Scientist: The site on this Serratia YdgH/BhsA/McbA-like domain-containing protein mixes strand backbone, acidic side chains and nonpolar patches. How can a minibinder satisfy all of them at once?

The target is: MTLTRTAALLTLLAALSGCGLMTTTPKPPPPPIAGQAQEVTRAQTFGLEKMTTVSALVHGSPMNVEEAIQKKASASGARYYLIIMNSETVVPGQWYSQAILYR

The starting binder is: DEYIDRLFDRIAKRYGLTRVESYDDFQPPGLDESKVLKMRDYRSSNGSKVRVAIFKDGTAAAFVETPDGKLYIYNLNHVLQ

In silico complex, binder last:
């Protein structure tokens, strides 16, 4: 059946294209809060204007470095931020994070 | 090597990881496969994708992607002690 073969081809194309074709469905970001940047998922960035990228390096836990990112995003006047990575360095308990800020 | 395999088993047991076949769609940034001695893929109890790599220089790391797509990279060098 042509429909069944079409669905199989679309599934195969998605698999060959990797994660990009299987991206999440766009979602609206949360309503803005004055003076407070809010973390978003990648699905919530599809209409947001990128401002810049920021990073932070702190000692503690992943939560501590994420808090540092939120503070930098808020201070920059961003409404939203997407954390790209949180990485413990070779120094135990030292965390590096990088995020994209959105207007 | 049996020692390396036992080390993976210790990590999986310690962190409650379930071994899976290699993830085709998991490409964590920062993982240079040319430096990897051995690696194994797992699923955590909360559904995260986990790749544990033991490197040729005697270090180790876990690359964790949560179900909501966030990436965490943990230093596992302490487990090698």
């Amino acid at each position: 059946m042509t429909l069944t073969r079409t669905a199989a081809l679309l599934t195969l194309l998605a698999a060959l294209s990797g994660c990009g074709l299987m991206t999440t469905t766009p979602k609206p970001p949360p309503p803005p809060i004055a003076g407070q940047a809010q973390e978003v998922t990648r699905a919530q960035t599809f209409g947001l204007e990128k401002m810049t990228t920021v990073s932070a390096l702190v000692h503690g836990s992943p939560m501590n470095v994420e808090e540092a990112i939120q503070k930098k995003a808020s201070a920059s006047g961003a409404r939203y931020y997407l954390i790209i990575m949180n990485s413990e360095t070779v120094v135990p308990g030292q965390w590096y994070s990088q995020a994209i800020l959105y207007r | 090597d049996e020692y390396i395999d036992r080390l993976f088993d210790r990590i999986a047991k310690r962190y409650g990881l379930t071994r899976v076949e290699s993830y085709d769609d998991f490409q964590p940034p920062g993982l240079d496969e040319s430096k990897v001695l051995k690696m194994r893929d797992y699923r955590s109890s909360n559904g995260s994708k986990v790749r544990v790599a033991i490197f040729k220089d005697g270090t180790a790391a876990a690359f964790v992607e949560t179900p909501d797509g966030k990436l965490y990279i943990y230093n596992l060098n302490h487990v090698l002690q």

Colleague: In the starting model, the binder's fourth strand, K70 to N75, pairs with the target's strand around N86 and E88. All structures and outcomes here are unverified predictions, computed rather than measured. Each variant is compared with the parent sequence, the best design so far, which changes only when a variant beats it.

Scientist: The binder's L71 lies against the target's M85 and pairs with N86, I73 pairs with N86 and E88 and touches S87, and Y74 rests on W95. Do L71V, I73L and Y74L together strengthen binding?

Colleague: No, predicted binding weakens sharply, and no reliable pose emerges. Even conservative substitutions may disturb the strand's fit, though none can be blamed individually.

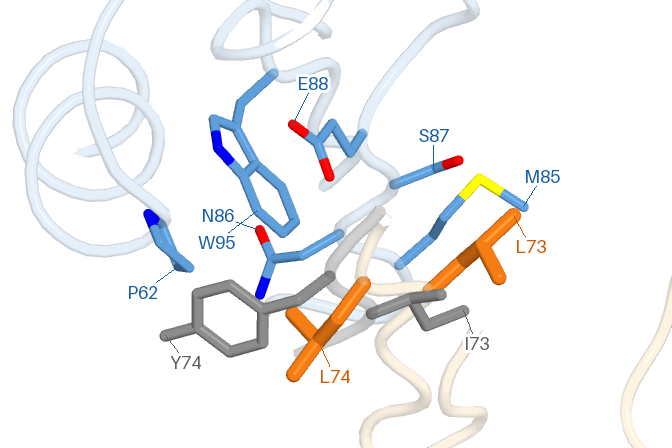
I73L and Y74L near the target's N86, S87, E88 and W95, with old side chains gray, new ones orange and target residues blue. Dashes in these pictures mark polar contacts in a single prediction; the text counts only contacts that most of the models share.

Scientist: G30, in a binder loop, has no lasting target contact. Is it true that G30Y would leave binding unaffected?

Colleague: No, binding is predicted to rise. Y30 settles against the target's M85, probably burying nonpolar surface that glycine cannot reach. This becomes the parent sequence.

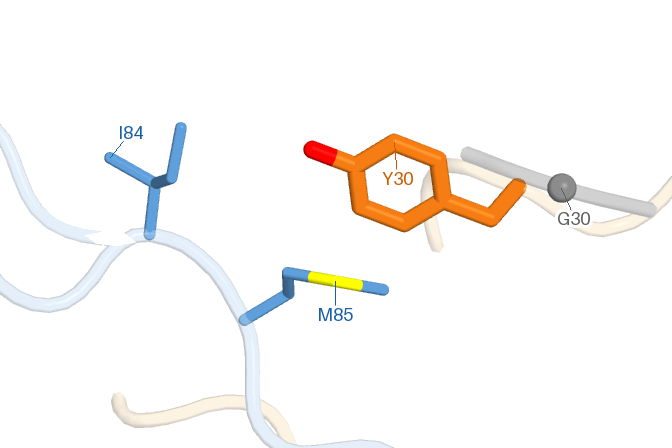
G30Y beside the target's I84 and M85.

Scientist: The binder's N75 lies along E88 and hydrogen-bonds with it and the backbone of T89 and V90. Which way does binding move with N75H, plus Y30A by M85 and I73T by S87?

Colleague: Steeply downward in the prediction, with no dependable pose. Alanine presumably gives up the M85 packing, but the strand substitutions may also contribute.

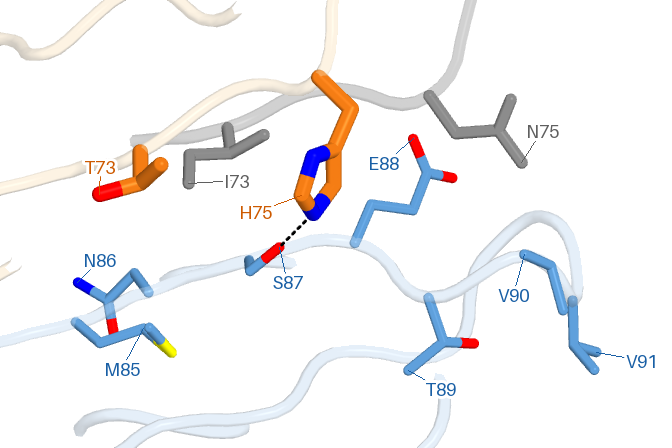
I73T and N75H along the target's M85 to V91.

Scientist: The binder's K70 forms salt bridges with the target's E39 and E66. Does K70F give stronger binding?

Colleague: No, modelled binding weakens greatly, and the binder's placement becomes uncertain. An uncharged ring cannot pair with carboxylates, which likely explains the loss.

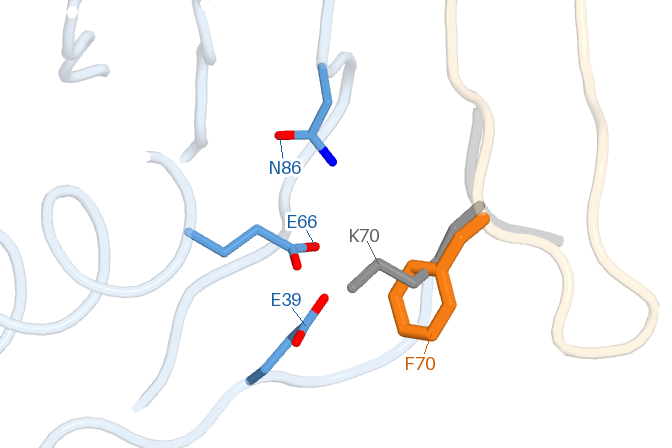
K70F, overlaid on the earlier pose, near the target's E39, E66 and N86.

Scientist: Would binding be unaffected by K70R at those glutamates, together with Y74M at W95 and N75H at the T89 loop?

Colleague: No, it is expected to drop heavily, without a convincing pose. Keeping a positive charge is not enough to preserve the interface in this combination.

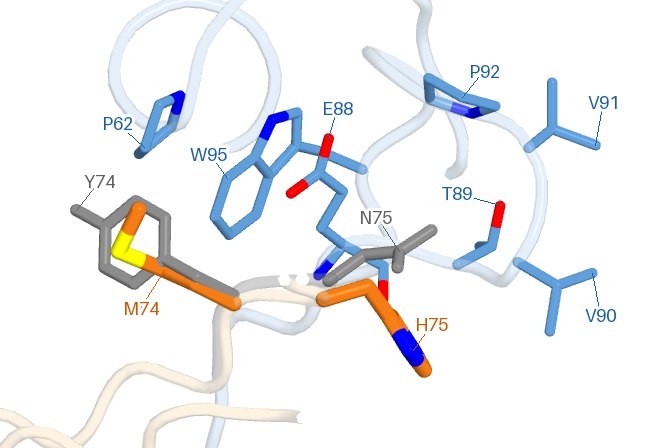
Y74M and N75H, overlaid on the earlier pose, near the target's P62, E88 to P92, and W95.

Scientist: For K70R alone, replacing the lysine between E39 and E66, what is the direction of any change?

Colleague: Downward: predicted binding deteriorates, though less than with phenylalanine. Arginine keeps both salt bridges, so the contacts don't explain it. Perhaps lysine's compact tip fits better than a broad guanidinium.

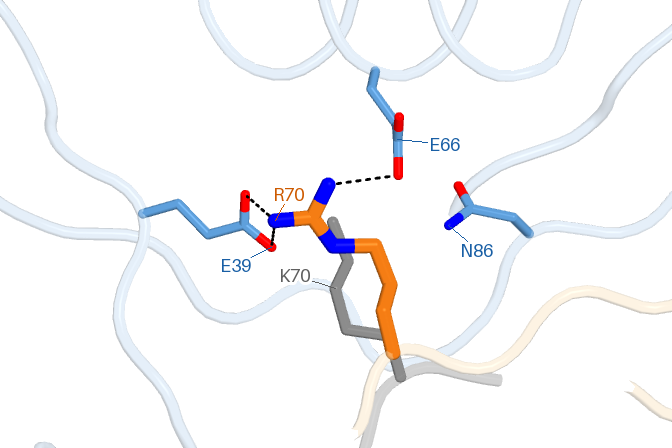
K70R with the target's E39, E66 and N86.

Scientist: The binder's R43, in its first strand, and P67, in a loop, make no sustained target contact, while L71 pairs with N86. Do R43L, P67K and L71G strengthen binding?

Colleague: Yes, stronger binding is predicted, and all three enter the parent sequence. L43 and K67 stay off the interface, and G71 only grazes N86. Elsewhere, Y30 gains a hydrogen bond to the I84 backbone and Y74 reaches P62. The binder may seat itself slightly differently, but no single substitution can take the credit.

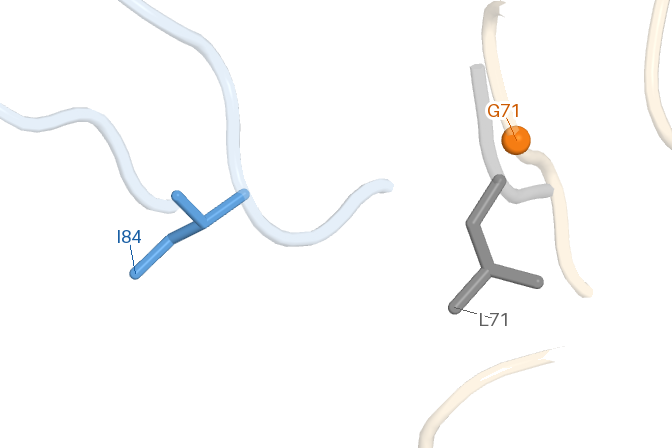
L71G near the target's I84.

Scientist: Now Y30 contacts I84 and M85, G71 skims N86, and Y74 touches P62 and W95. Would Y30V, G71L and Y74R leave binding unchanged?

Colleague: No, computed binding falls a long way, and no pose is trustworthy. Earlier parents accommodate L71, so losing the tyrosines is the likelier cause.

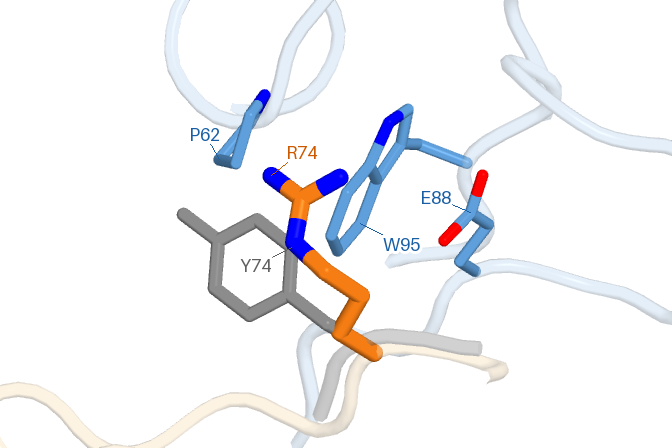
Y74R near the target's P62, E88 and W95.

Scientist: Which way does binding go with Y30F at I84 and M85, I73V at S87, and Y74W at P62 and W95?

Colleague: Far downward in the model, with no settled arrangement. Phenylalanine lacks the hydroxyl, valine is shorter and tryptophan is bulkier, and any of these could matter.

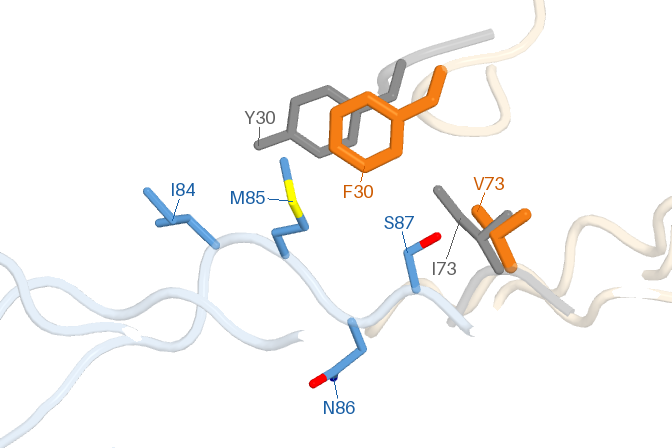
Y30F and I73V beside the target's I84, M85, N86 and S87.

Scientist: At the same positions, with the same parent contacts, do Y30E, I73R and Y74R improve binding?

Colleague: No, predicted binding is much weaker, although a pose forms. E30 touches M85 and hydrogen-bonds to S87 and the N86 backbone. R73 keeps the strand pairing and adds a bond to the E88 backbone, while R74 touches W95 and forms a salt bridge with E88. The binder's Y72 gains W95 and N75 packs against T89, but Y72 loses E66, and positions 30 and 74 lose I84 and P62. The new polar contacts, which must compete with water, apparently cannot compensate.

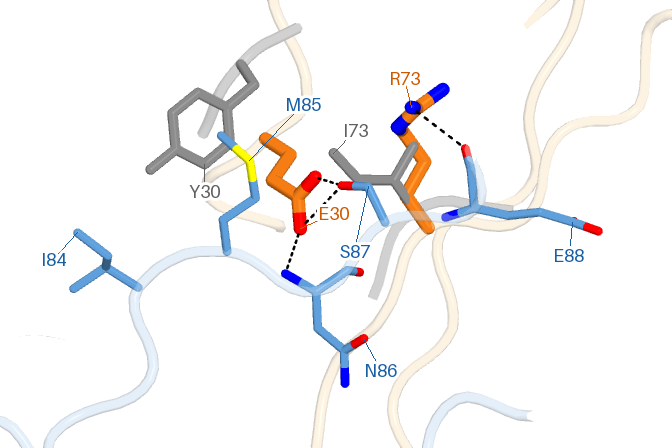
Y30E and I73R along the target's I84 to E88.

Scientist: N75 hydrogen-bonds with E88, T89 and V90. Is it true that N75Y would make no difference?

Colleague: No, binding is predicted to drop steeply, leaving no credible pose. A large ring probably cannot reproduce the short amide's fit against the loop backbone.

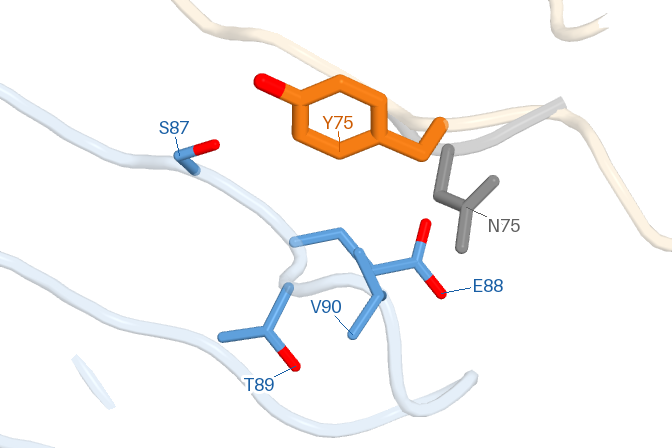
N75Y, overlaid on the earlier pose, near the target's S87, E88, T89 and V90.

Scientist: Where does binding head with Y30M at I84 and M85, Y74S at P62 and W95, and N75L at that loop?

Colleague: Sharply downward, by prediction, and the docking is unresolved. Removing two rings and an amide plausibly costs both packing and hydrogen bonds.

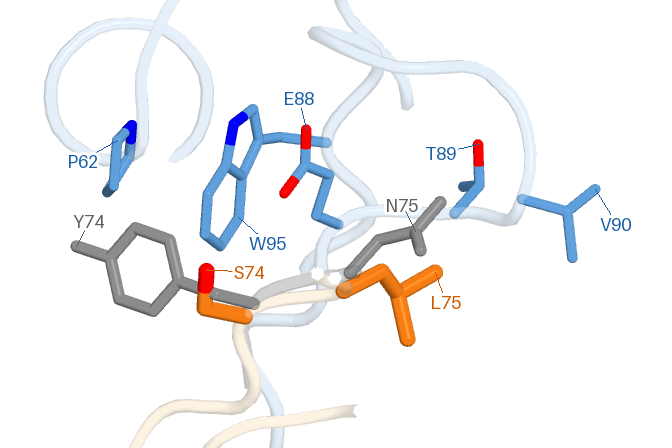
Y74S and N75L, overlaid on the earlier pose, near the target's P62, E88, T89, V90 and W95.

Scientist: The binder's Y72 lies against P62, E66 and N86 and hydrogen-bonds to E66. Does Y72L, with I73G in the paired strand and N75S at the loop, strengthen binding?

Colleague: No, expected binding weakens greatly, with no reliable pose. Smaller side chains may leave gaps, and glycine may loosen the strand.

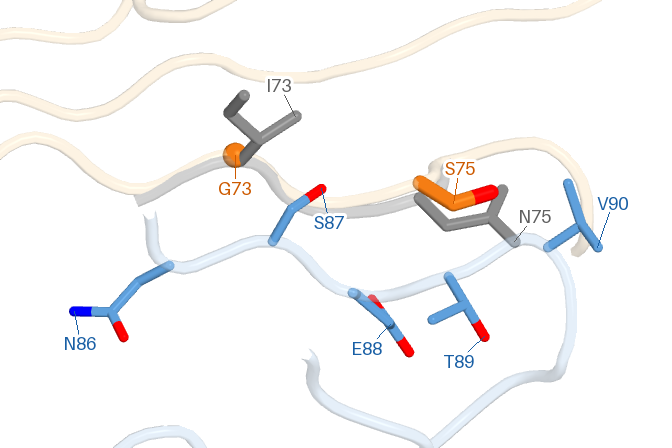
I73G and N75S, overlaid on the earlier pose, along the target's N86 to V90.

Scientist: Would Y72V alone, at that contact with P62, E66 and N86, leave binding as it is?

Colleague: No, a large drop is predicted, and the pose is uncertain. Valine suits strands, but it is probably too short to fill this space and cannot hydrogen-bond to E66's carboxylate.

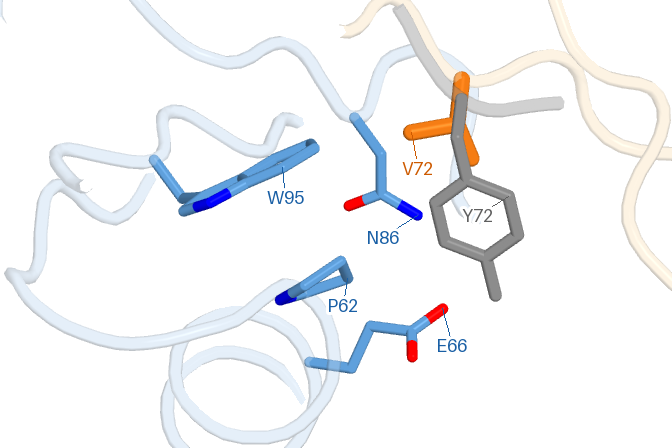
Y72V, overlaid on the earlier pose, near the target's P62, E66, N86 and W95.

Scientist: Y30 covers I84 and M85 and bonds to the I84 backbone. In which direction does Y30L move binding?

Colleague: Downward: modelled binding deteriorates. Leucine still touches M85 but loses I84, suggesting that tyrosine's reach and hydroxyl add something beyond hydrophobicity.

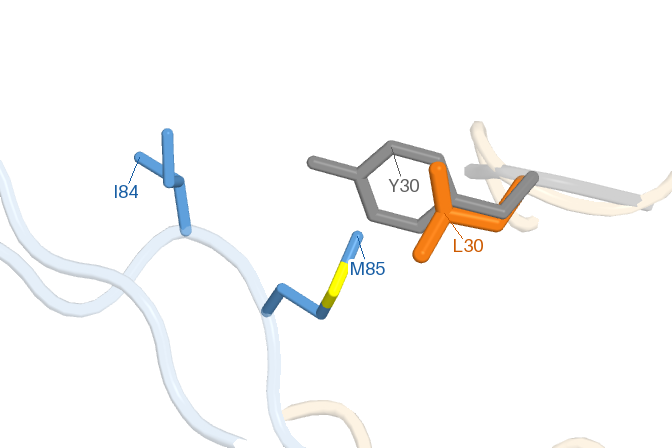
Y30L beside the target's I84 and M85.

Scientist: Do Y72F at E66, I73L at S87, and Y74H at P62 and W95 produce stronger binding?

Colleague: No, it is predicted to weaken severely, with no dependable placement. Retaining rings is insufficient here. The missing Y72 hydroxyl is one possible cause, but it is not isolated.

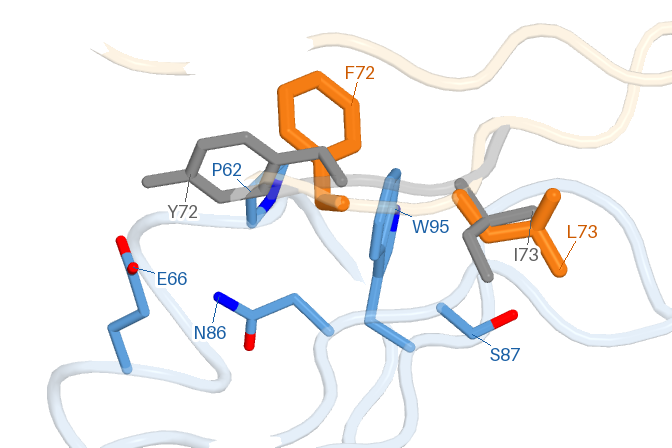
Y72F and I73L, overlaid on the earlier pose, near the target's P62, E66, N86, S87 and W95.

Scientist: Is binding unaffected by Y30R at I84 and M85, K70R at E39 and E66, and Y72N at P62, E66 and N86?

Colleague: No, computed binding drops heavily, and no clear pose remains. K70R is unfavorable alone, and losing the tyrosines' packing likely compounds that.

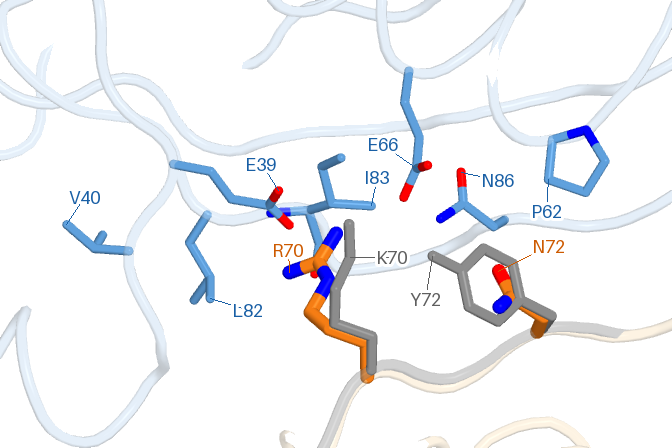
K70R and Y72N, overlaid on the earlier pose, near the target's E39, P62, E66 and N86.

Scientist: And which way does binding go with Y72F at E66, I73L at S87, and Y74R at P62 and W95?

Colleague: Far downward in the prediction, again without a trustworthy pose. Histidine and arginine at 74 fare similarly, so the shared Y72F and I73L may be responsible, or neither residue may replace Y74 adequately.

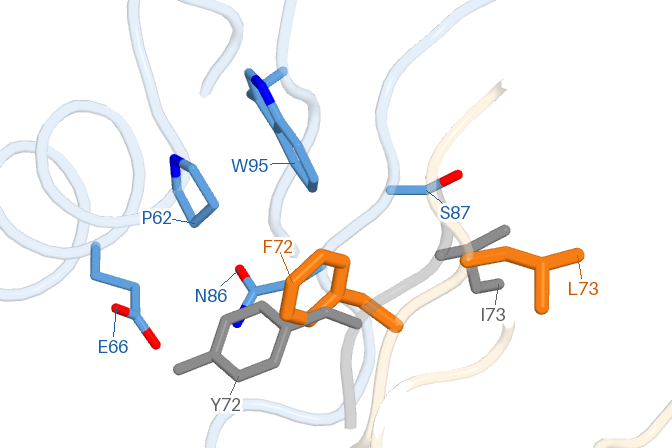
Y72F and I73L, overlaid on the earlier pose, with the target's P62, E66, N86, S87 and W95.

Scientist: Which design comes out best overall?

Colleague: The one carrying G30Y, R43L, P67K and L71G. Its modelled interface is confident, and its predicted binding is far better than the starting binder's.

Its sequence is: DEYIDRLFDRIAKRYGLTRVESYDDFQPPYLDESKVLKMRDYLSSNGSKVRVAIFKDGTAAAFVETKDGKGYIYNLNHVLQ

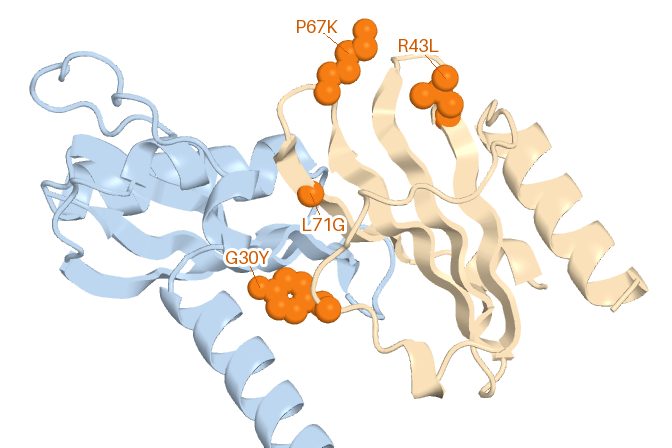
The final complex, with the target pale blue, the binder pale orange and side chains that differ from the start as orange spheres.

Scientist: So what does this target want from a binder?

Colleague: The predictions favor a strand paired with the target's N86 and E88, carrying closely fitted side chains. On the binder, that means lysine at 70 for E39 and E66, tyrosine at 72 for P62, E66 and N86, and a short amide at 75 for the backbone of T89 and V90. A loop tyrosine at 30 adds packing on I84 and M85 and a hydrogen bond to I84.

I73 against S87 and Y74 against P62 and W95 also look worth keeping, though neither is changed alone. Position 71 can do without a side chain, at least alongside L43 and K67. The predictions argue against removing or reshaping the charge at 70, shrinking the tyrosines, putting a bulky ring at 75, or trading their combined packing for extra charged contacts.